# Replacements in a helical minibinder against a bacterial Bro-N domain

A phenylalanine on a target helix stood out at this site, flanked by acidic side chains and lying near a second helix that carried a tyrosine, a glycine and an arginine. The target was a bacterial Bro-N domain-containing protein, possibly just one domain of it, and the binder was an 80-residue minibinder.

Target sequence: MNNLPQIFTNPKFGEVRSIEIDGKIYFVASDIAKALGYQNTSEAIKYHCKGVAKCYIPTNGGNQEMNVIPEGDIYRLAAKSELPGAEEFESWIFDEVLPTI

Starting binder: SELRRALVRARAAYGRSAGDNREDYRAVLRAHAAYSDSQRTGESREALRQVQALHERSSGFPPEYQRLLAAMVKELEAEQ

Computed backbone of the complex, before any changes:
């Protein structure tokens, strides 16, 4: 049995991986922070996210333990981002990614 | 849903503003984050306090932001 991440790709923002845990949708935190232009993604997640969980995610190099975050933490990261156009990322997530899940 | 439509409209209004209402929009995003958490956890009391407090001081916000806040308050109050 595999709980494989669903991968969403955008030319501007790269890849964002989502995974379902106990019926709830989470996102790989580093994917979100990277897309929002944070230089130190670990620091951004530590200081701004409230619902961080750990999850093993399949990668080409094997399963890796990664931080995953709920939808609300996406908005917290977006609200603190200095990236011009962070609202465009929010639009992509809300209008295209979340409805597909 | 009324809340989903309100969110779409608020984001569109912010996009048209070319950043003029950035701090107000960021406050609304943080309120929405609290709302989103409450829907995941089932614990809506704190989210209601946060969203309601912002809504009460939102008279200078663009109307689309005010409507989104009102929609969130309405949903959260119904959950009490």
């Amino acid at each position: 049995m595999n709980n494989l991440p669903q991968i969403f790709t955008n030319p501007k923002f790269g890849e964002v991986r989502s995974i379902e845990i106990d019926g709830k949708i989470y996102f790989v935190a580093s994917d979100i922070a990277k897309a929002l232009g944070y230089q130190n993604t670990s620091e951004a997640i530590k200081y701004h996210c409230k619902g961080v969980a750990k999850c093993y995610i399949p990668t080409n190099g094997g399963n890796q333990e990664m931080n995953v975050i709920p939808e609300g933490d996406i908005y917290r990261l977006a609200a603190k981002s200095e990236l011009p156009g962070a609202e465009e990322f929010e639009s992509w997530i809300f209008d295209e990614v979340l409805p597909t899940i | 849903s009324e809340l989903r439509r309100a969110l779409v409209r608020a984001r569109a209004a912010y996009g048209r503003s070319a950043g003029d209402n950035r701090e107000d929009y960021r406050a609304v995003l943080r309120a929405h984050a609290a709302y989103s958490d409450s829907q995941r956890t089932g614990e809506s009391r704190e989210a209601l306090r946060q969203v309601q407090a912002l809504h009460e001081r939102s008279s200078g916000f663009p109307p689309e932001y005010q409507r989104l806040l009102a929609a969130m308050v309405k949903e959260l109050e119904a959950e009490q």

Nothing was measured at the bench: all structures and binding effects were computational predictions.

At the start, binder helix 1 lay against target Glu87, Glu90, Ser91, Phe94 and Asp95. Binder helix 2 ran along the target from Pro70 to Glu82, also reaching Lys24 and Glu90.

## S36D

Binder Ser36, in helix 2, hydrogen-bonded to the backbone of target Gly72. With aspartate there, predicted affinity fell below that of the start, and the binder could not be placed reliably. A carboxylate cannot donate a hydrogen bond as a hydroxyl can, and nearby target Glu71 may have repelled it.

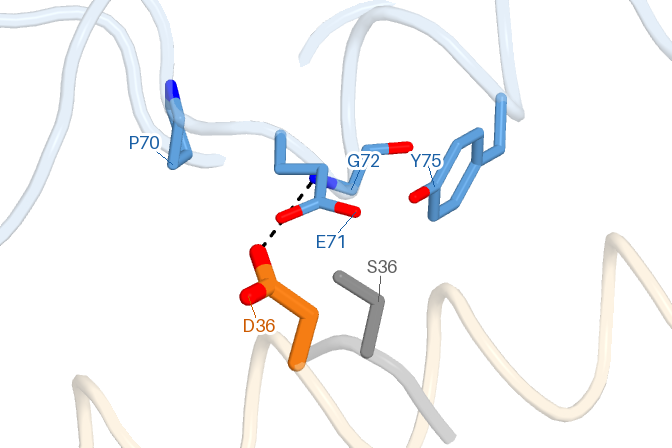
S36D near target Glu71, Gly72 and Tyr75, with the old side chain gray, the new one orange and target residues blue. Only one of the repeated predictions is pictured each time, with dashes for its possible hydrogen bonds; the text counts only contacts that most of the models share.

## S36F + D37W

Aromatic rings replaced binder Ser36 and its neighbor Asp37, which formed a salt bridge with target Arg76. The design scored far below the start and had no dependable binding pose. Crowding and the loss of the charge pair were both plausible causes, but the replacements could not be judged separately.

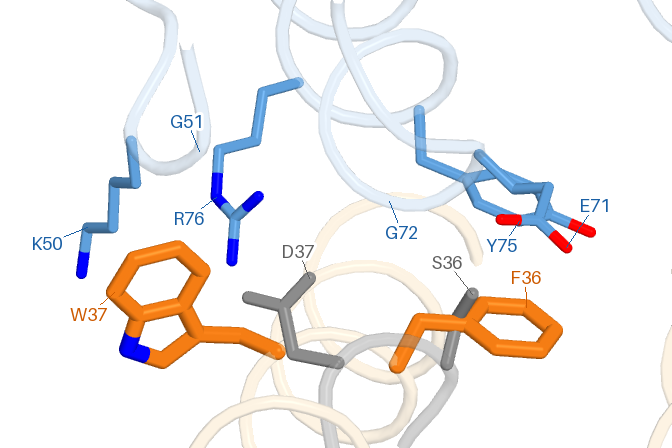
S36F + D37W near target Glu71, Gly72, Tyr75 and Arg76.

## A33E

Binder Ala33, in helix 2, rested against target Gly72 and Arg76. Glutamate brought a steep fall in predicted affinity and left the docking uncertain. Glycine lets another helix approach closely, so there was probably room for little more than a methyl group, even with an arginine nearby to pair with.

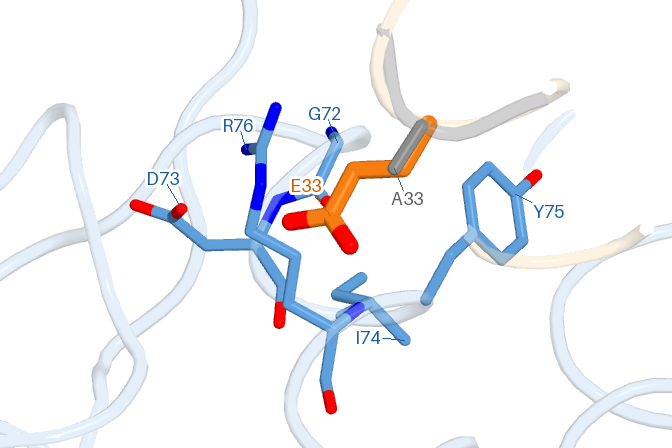
A33E overlaid on the earlier design's pose, near target Gly72, Tyr75 and Arg76.

## L29V

One turn earlier, binder Leu29 packed against target Ala78 and Ala79. The valine design scored far below the start, with no trustworthy complex. Valine is also hydrophobic, but it is shorter and less suited to helices, and it may have failed to reach the two small alanines.

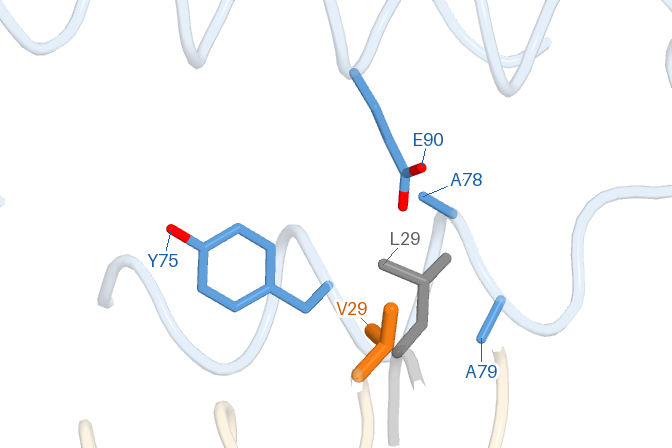
L29V near target Tyr75, Ala78, Ala79 and Glu90.

## D37G

This replacement removed the side chain of binder Asp37, the partner of target Arg76. Predicted affinity dropped sharply, and no clear binding mode emerged. The salt bridge seemed important, although glycine could also have loosened the helix.

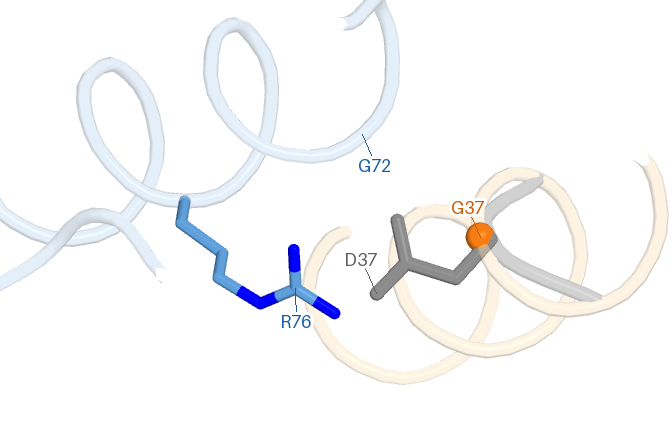
D37G overlaid on the earlier design's pose, near target Gly72 and Arg76.

## H32Y

Binder His32, in helix 2, leaned on target Tyr75. With tyrosine in its place, predicted affinity rose, and this became the best design so far.

Tyr32 kept the same partner, and its larger ring may have covered it better. Elsewhere, binder Arg4 shifted from target Phe94 to Leu98, Leu29 lost target Ala78, and Ser36 lost its hydrogen bond to target Gly72. That bond was therefore probably dispensable, which suggested that S36D had suffered more from its added charge.

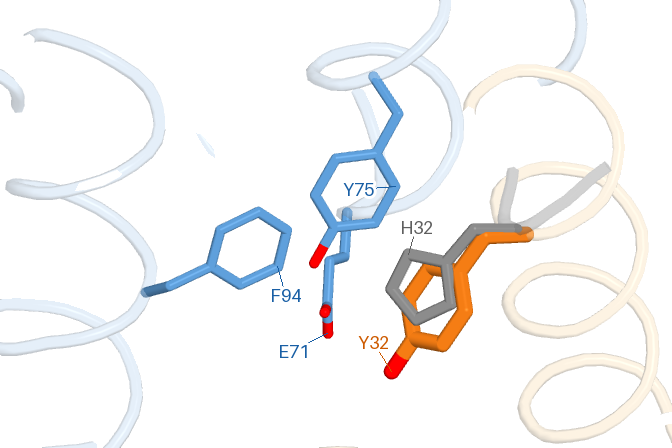
H32Y near target Glu71, Tyr75 and Phe94.

## L29D

In the H32Y design, binder Leu29 sat against target Tyr75 and Ala79. Aspartate scored far below it, and the pose became unreliable. The replacement presumably put a charge on a nonpolar patch near target Glu90 and, like valine, lacked leucine's reach.

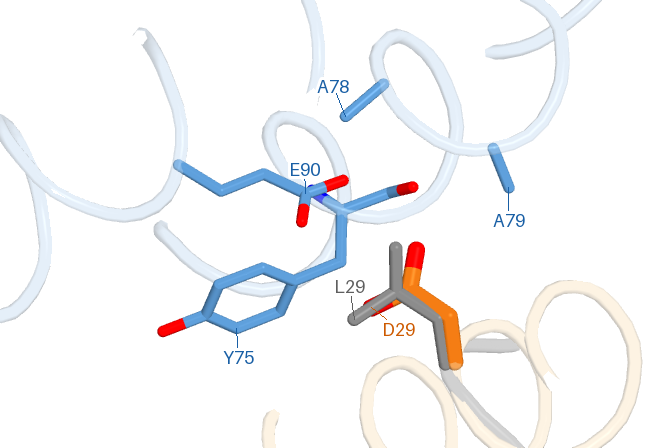
L29D overlaid on the earlier design's pose, near target Tyr75, Ala78, Ala79 and Glu90.

## R4H

Near the start of helix 1, binder Arg4 formed a salt bridge with target Glu71 and touched Leu98. Histidine left predicted affinity essentially unchanged and was not kept. His4 only grazed target Phe94, so the arginine's contacts apparently contributed little.

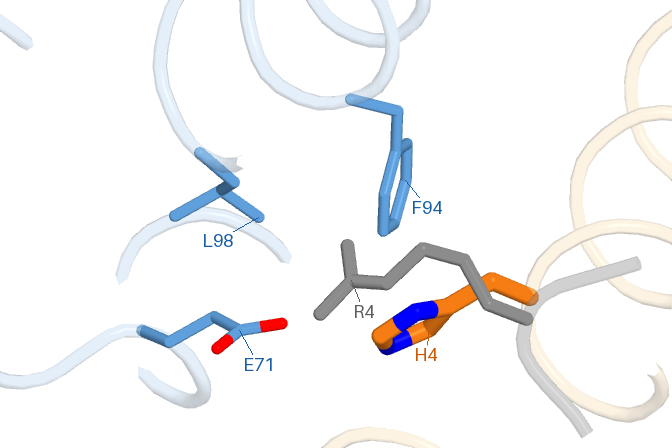
R4H near target Glu71, Phe94 and Leu98.

## R22I + L29D

Binder Arg22, early in helix 2, brushed target Ser81 and Glu82, while Leu29 contacted Tyr75 and Ala79. Replacing them with isoleucine and aspartate sent predicted affinity far below the best design so far, without a credible pose. L29D alone had caused a large fall too, so little could be learned about Ile22.

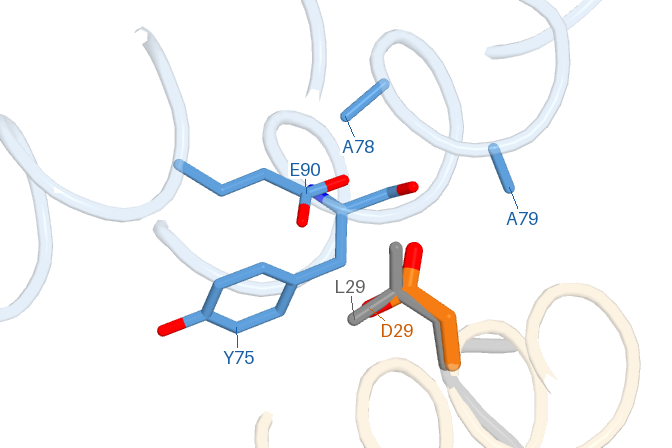
L29D overlaid on the earlier design's pose, near target Tyr75, Ala78, Ala79 and Glu90.

## V8N

Binder Val8, in helix 1, made only glancing contact with target Asp95. Asparagine scored level with the H32Y design, which remained in place. Asn8 found no lasting partner, and binder Arg4 lost target Leu98. One marginal side chain seemed to have replaced another.

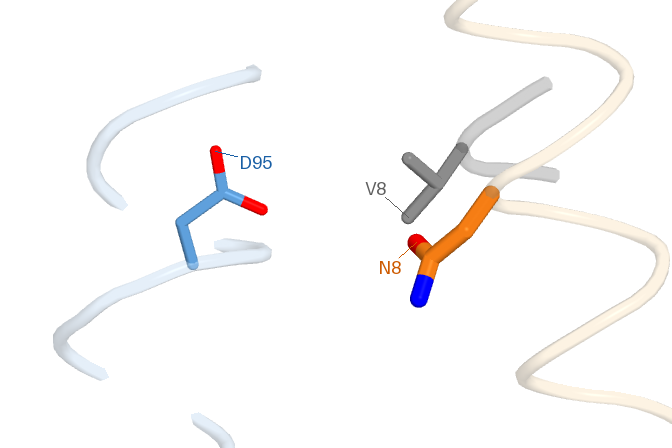
V8N near target Asp95.

## V8Y + Y14W

Tyrosine replaced binder Val8 beside target Asp95, and tryptophan replaced Tyr14, further along helix 1, which packed against target Glu87 and hydrogen-bonded to it. Predicted affinity held steady, and neither was carried forward.

Tyr8 lay against target Phe94 and Asp95, while Trp14 kept the packing on Glu87 without the hydrogen bond. Binder Arg4 regained target Phe94, Leu29 regained Ala78, and Arg22 formed a salt bridge with Glu87. These contacts did not explain the flat result, though gains and losses may have cancelled.

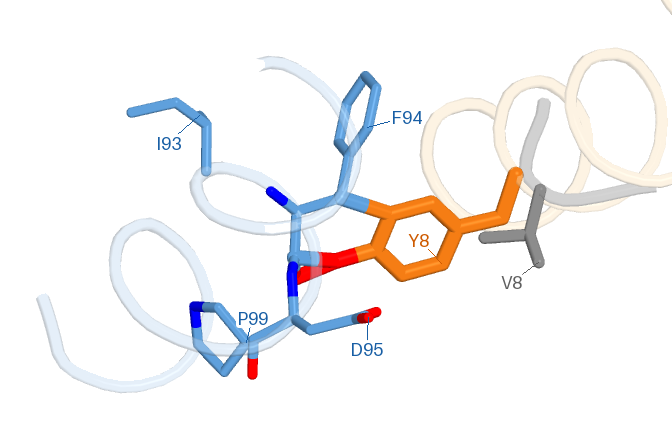
V8Y near target Ile93, Phe94, Asp95 and Pro99.

## D37E + R40K

Binder Asp37 paired with target Arg76, and Arg40, a turn later, lay against target Lys24, Tyr26 and Pro70. Although glutamate and lysine preserved both charges, the design scored far below the best design so far and its placement was uncertain. Side-chain length or arginine's flat end group may have mattered, but neither replacement was tested alone.

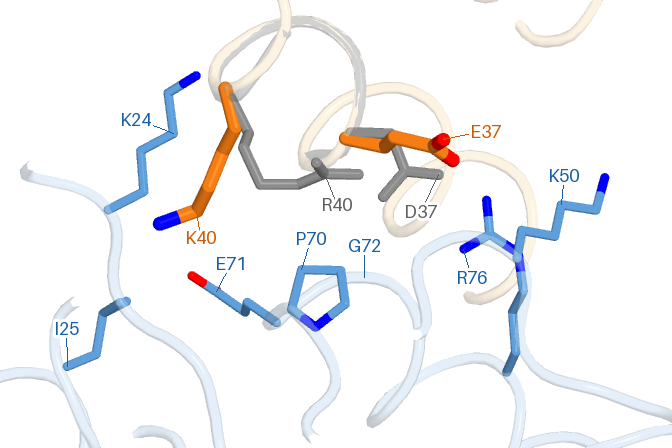
D37E + R40K overlaid on the earlier design's pose, near target Lys24, Pro70, Gly72 and Arg76.

## L7F

Binder Leu7, in helix 1, packed against target Phe94. Phenylalanine produced a large rise in predicted affinity, making H32Y + L7F the best design so far.

Phe7 touched both target Phe94 and Tyr75, probably joining the aromatic rings of two target helices into one cluster. Binder Arg4 left target Glu71 and Leu98 to pack against Phe94 and hydrogen-bond to its backbone. Binder Val8 also reached Phe94, while Ala33 lost a contact with target Tyr75.

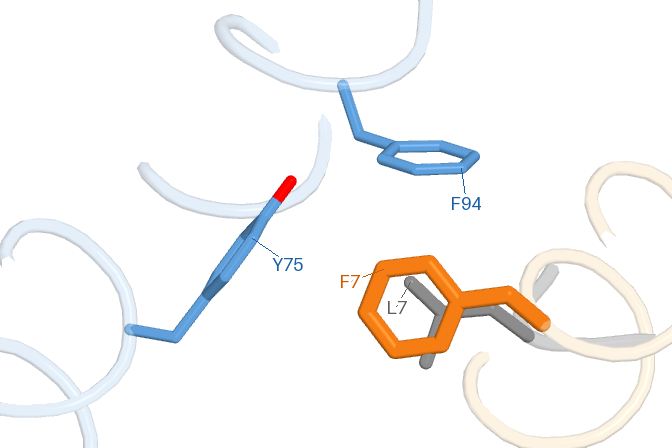
L7F near target Tyr75 and Phe94.

## V8R + R30I

Binder Val8 now touched target Phe94, and Arg30, in helix 2, sat close to the like charge of target Lys80. With arginine at 8 and isoleucine at 30, the design scored above its parent, and both were carried forward.

Arg8 formed a salt bridge with target Asp95, Ile30 packed against target Arg76 and Ala79, and binder Arg22 hydrogen-bonded to the backbone of target Ser81. The new charge pair, the added packing and relief of repulsion could each have helped, and the credit could not be divided.

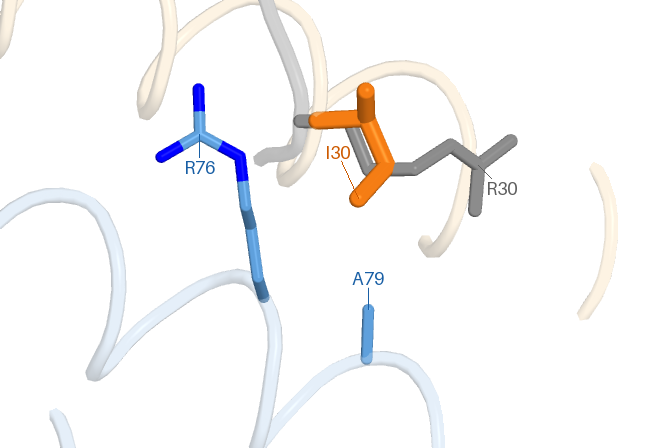
R30I near target Arg76 and Ala79.

## A33H + S36N

Binder Ala33 still rested on target Gly72 and Arg76, while Ser36 only skimmed Glu71 and Gly72. Histidine and asparagine lowered predicted affinity greatly and gave no convincing pose, so they were dropped. Neither was isolated, but the result fitted the earlier hints of limited room around target Gly72.

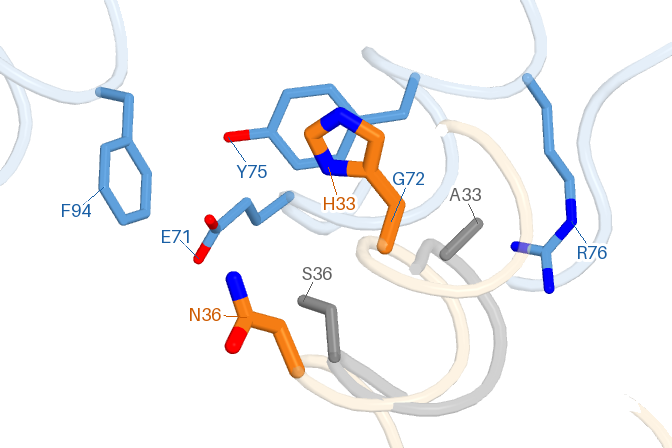
A33H + S36N overlaid on the earlier design's pose, near target Glu71, Gly72, Tyr75 and Arg76.

## R8K

Binder Arg8 held a salt bridge with target Asp95. Lysine scored about the same, and arginine was retained. Lys8 touched Asp95 without forming the bridge, suggesting that this particular bond was not essential.

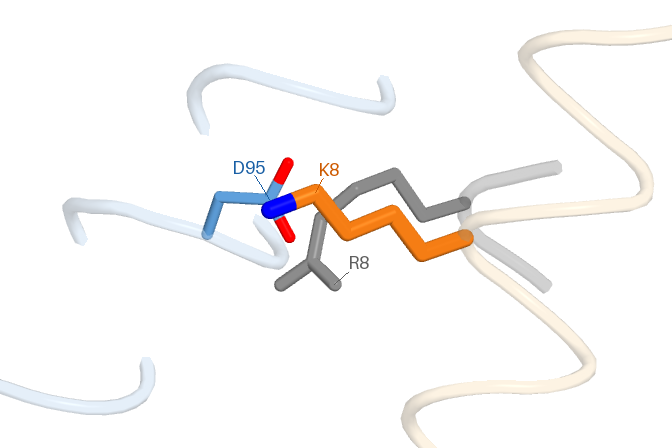
R8K near target Asp95.

## What the target wanted from a binder

The best design overall carried L7F + V8R + R30I + H32Y. Its predicted affinity was far above that of the start, and its interface was modelled with confidence.

Final binder: SELRRAFRRARAAYGRSAGDNREDYRAVLIAYAAYSDSQRTGESREALRQVQALHERSSGFPPEYQRLLAAMVKELEAEQ

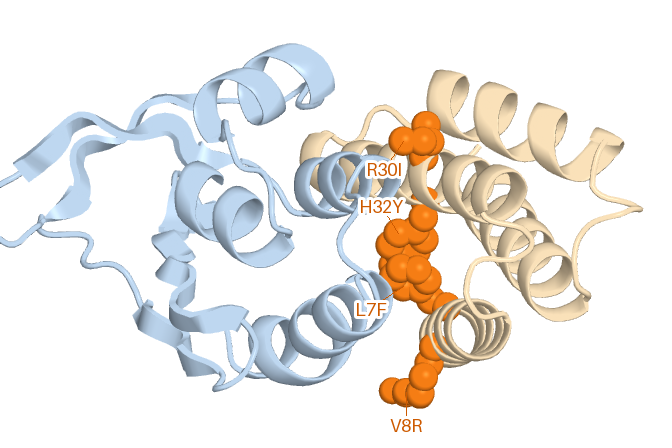
The final complex, with the target pale blue, the binder pale orange and side chains that differ from the start as orange spheres.

The predictions favored an aromatic center, with binder Phe7 spanning target Tyr75 and Phe94 and binder Tyr32 against Tyr75. Along helix 2, they favored leucine at 29 over target Ala78 and Ala79, small side chains at 33 and 36 beside Gly72, and aspartate at 37 facing Arg76. Isoleucine at 30 and arginine at 8 were supported as a pair, though positions 4 and 8 tolerated varied side chains.

Binder Arg11 contacted target Glu90, Ser91, Phe94 and Asp95, and binder Tyr25 hydrogen-bonded to Glu90, but neither was varied. Binder Tyr14 on target Glu87 and Arg40 on Lys24 and Pro70 were replaced only alongside other residues, so their needs stayed unresolved.

The predictions argued against shortening Leu29, adding bulk or negative charge near target Gly72, removing Asp37, and assuming that replacements of the same charge would be harmless.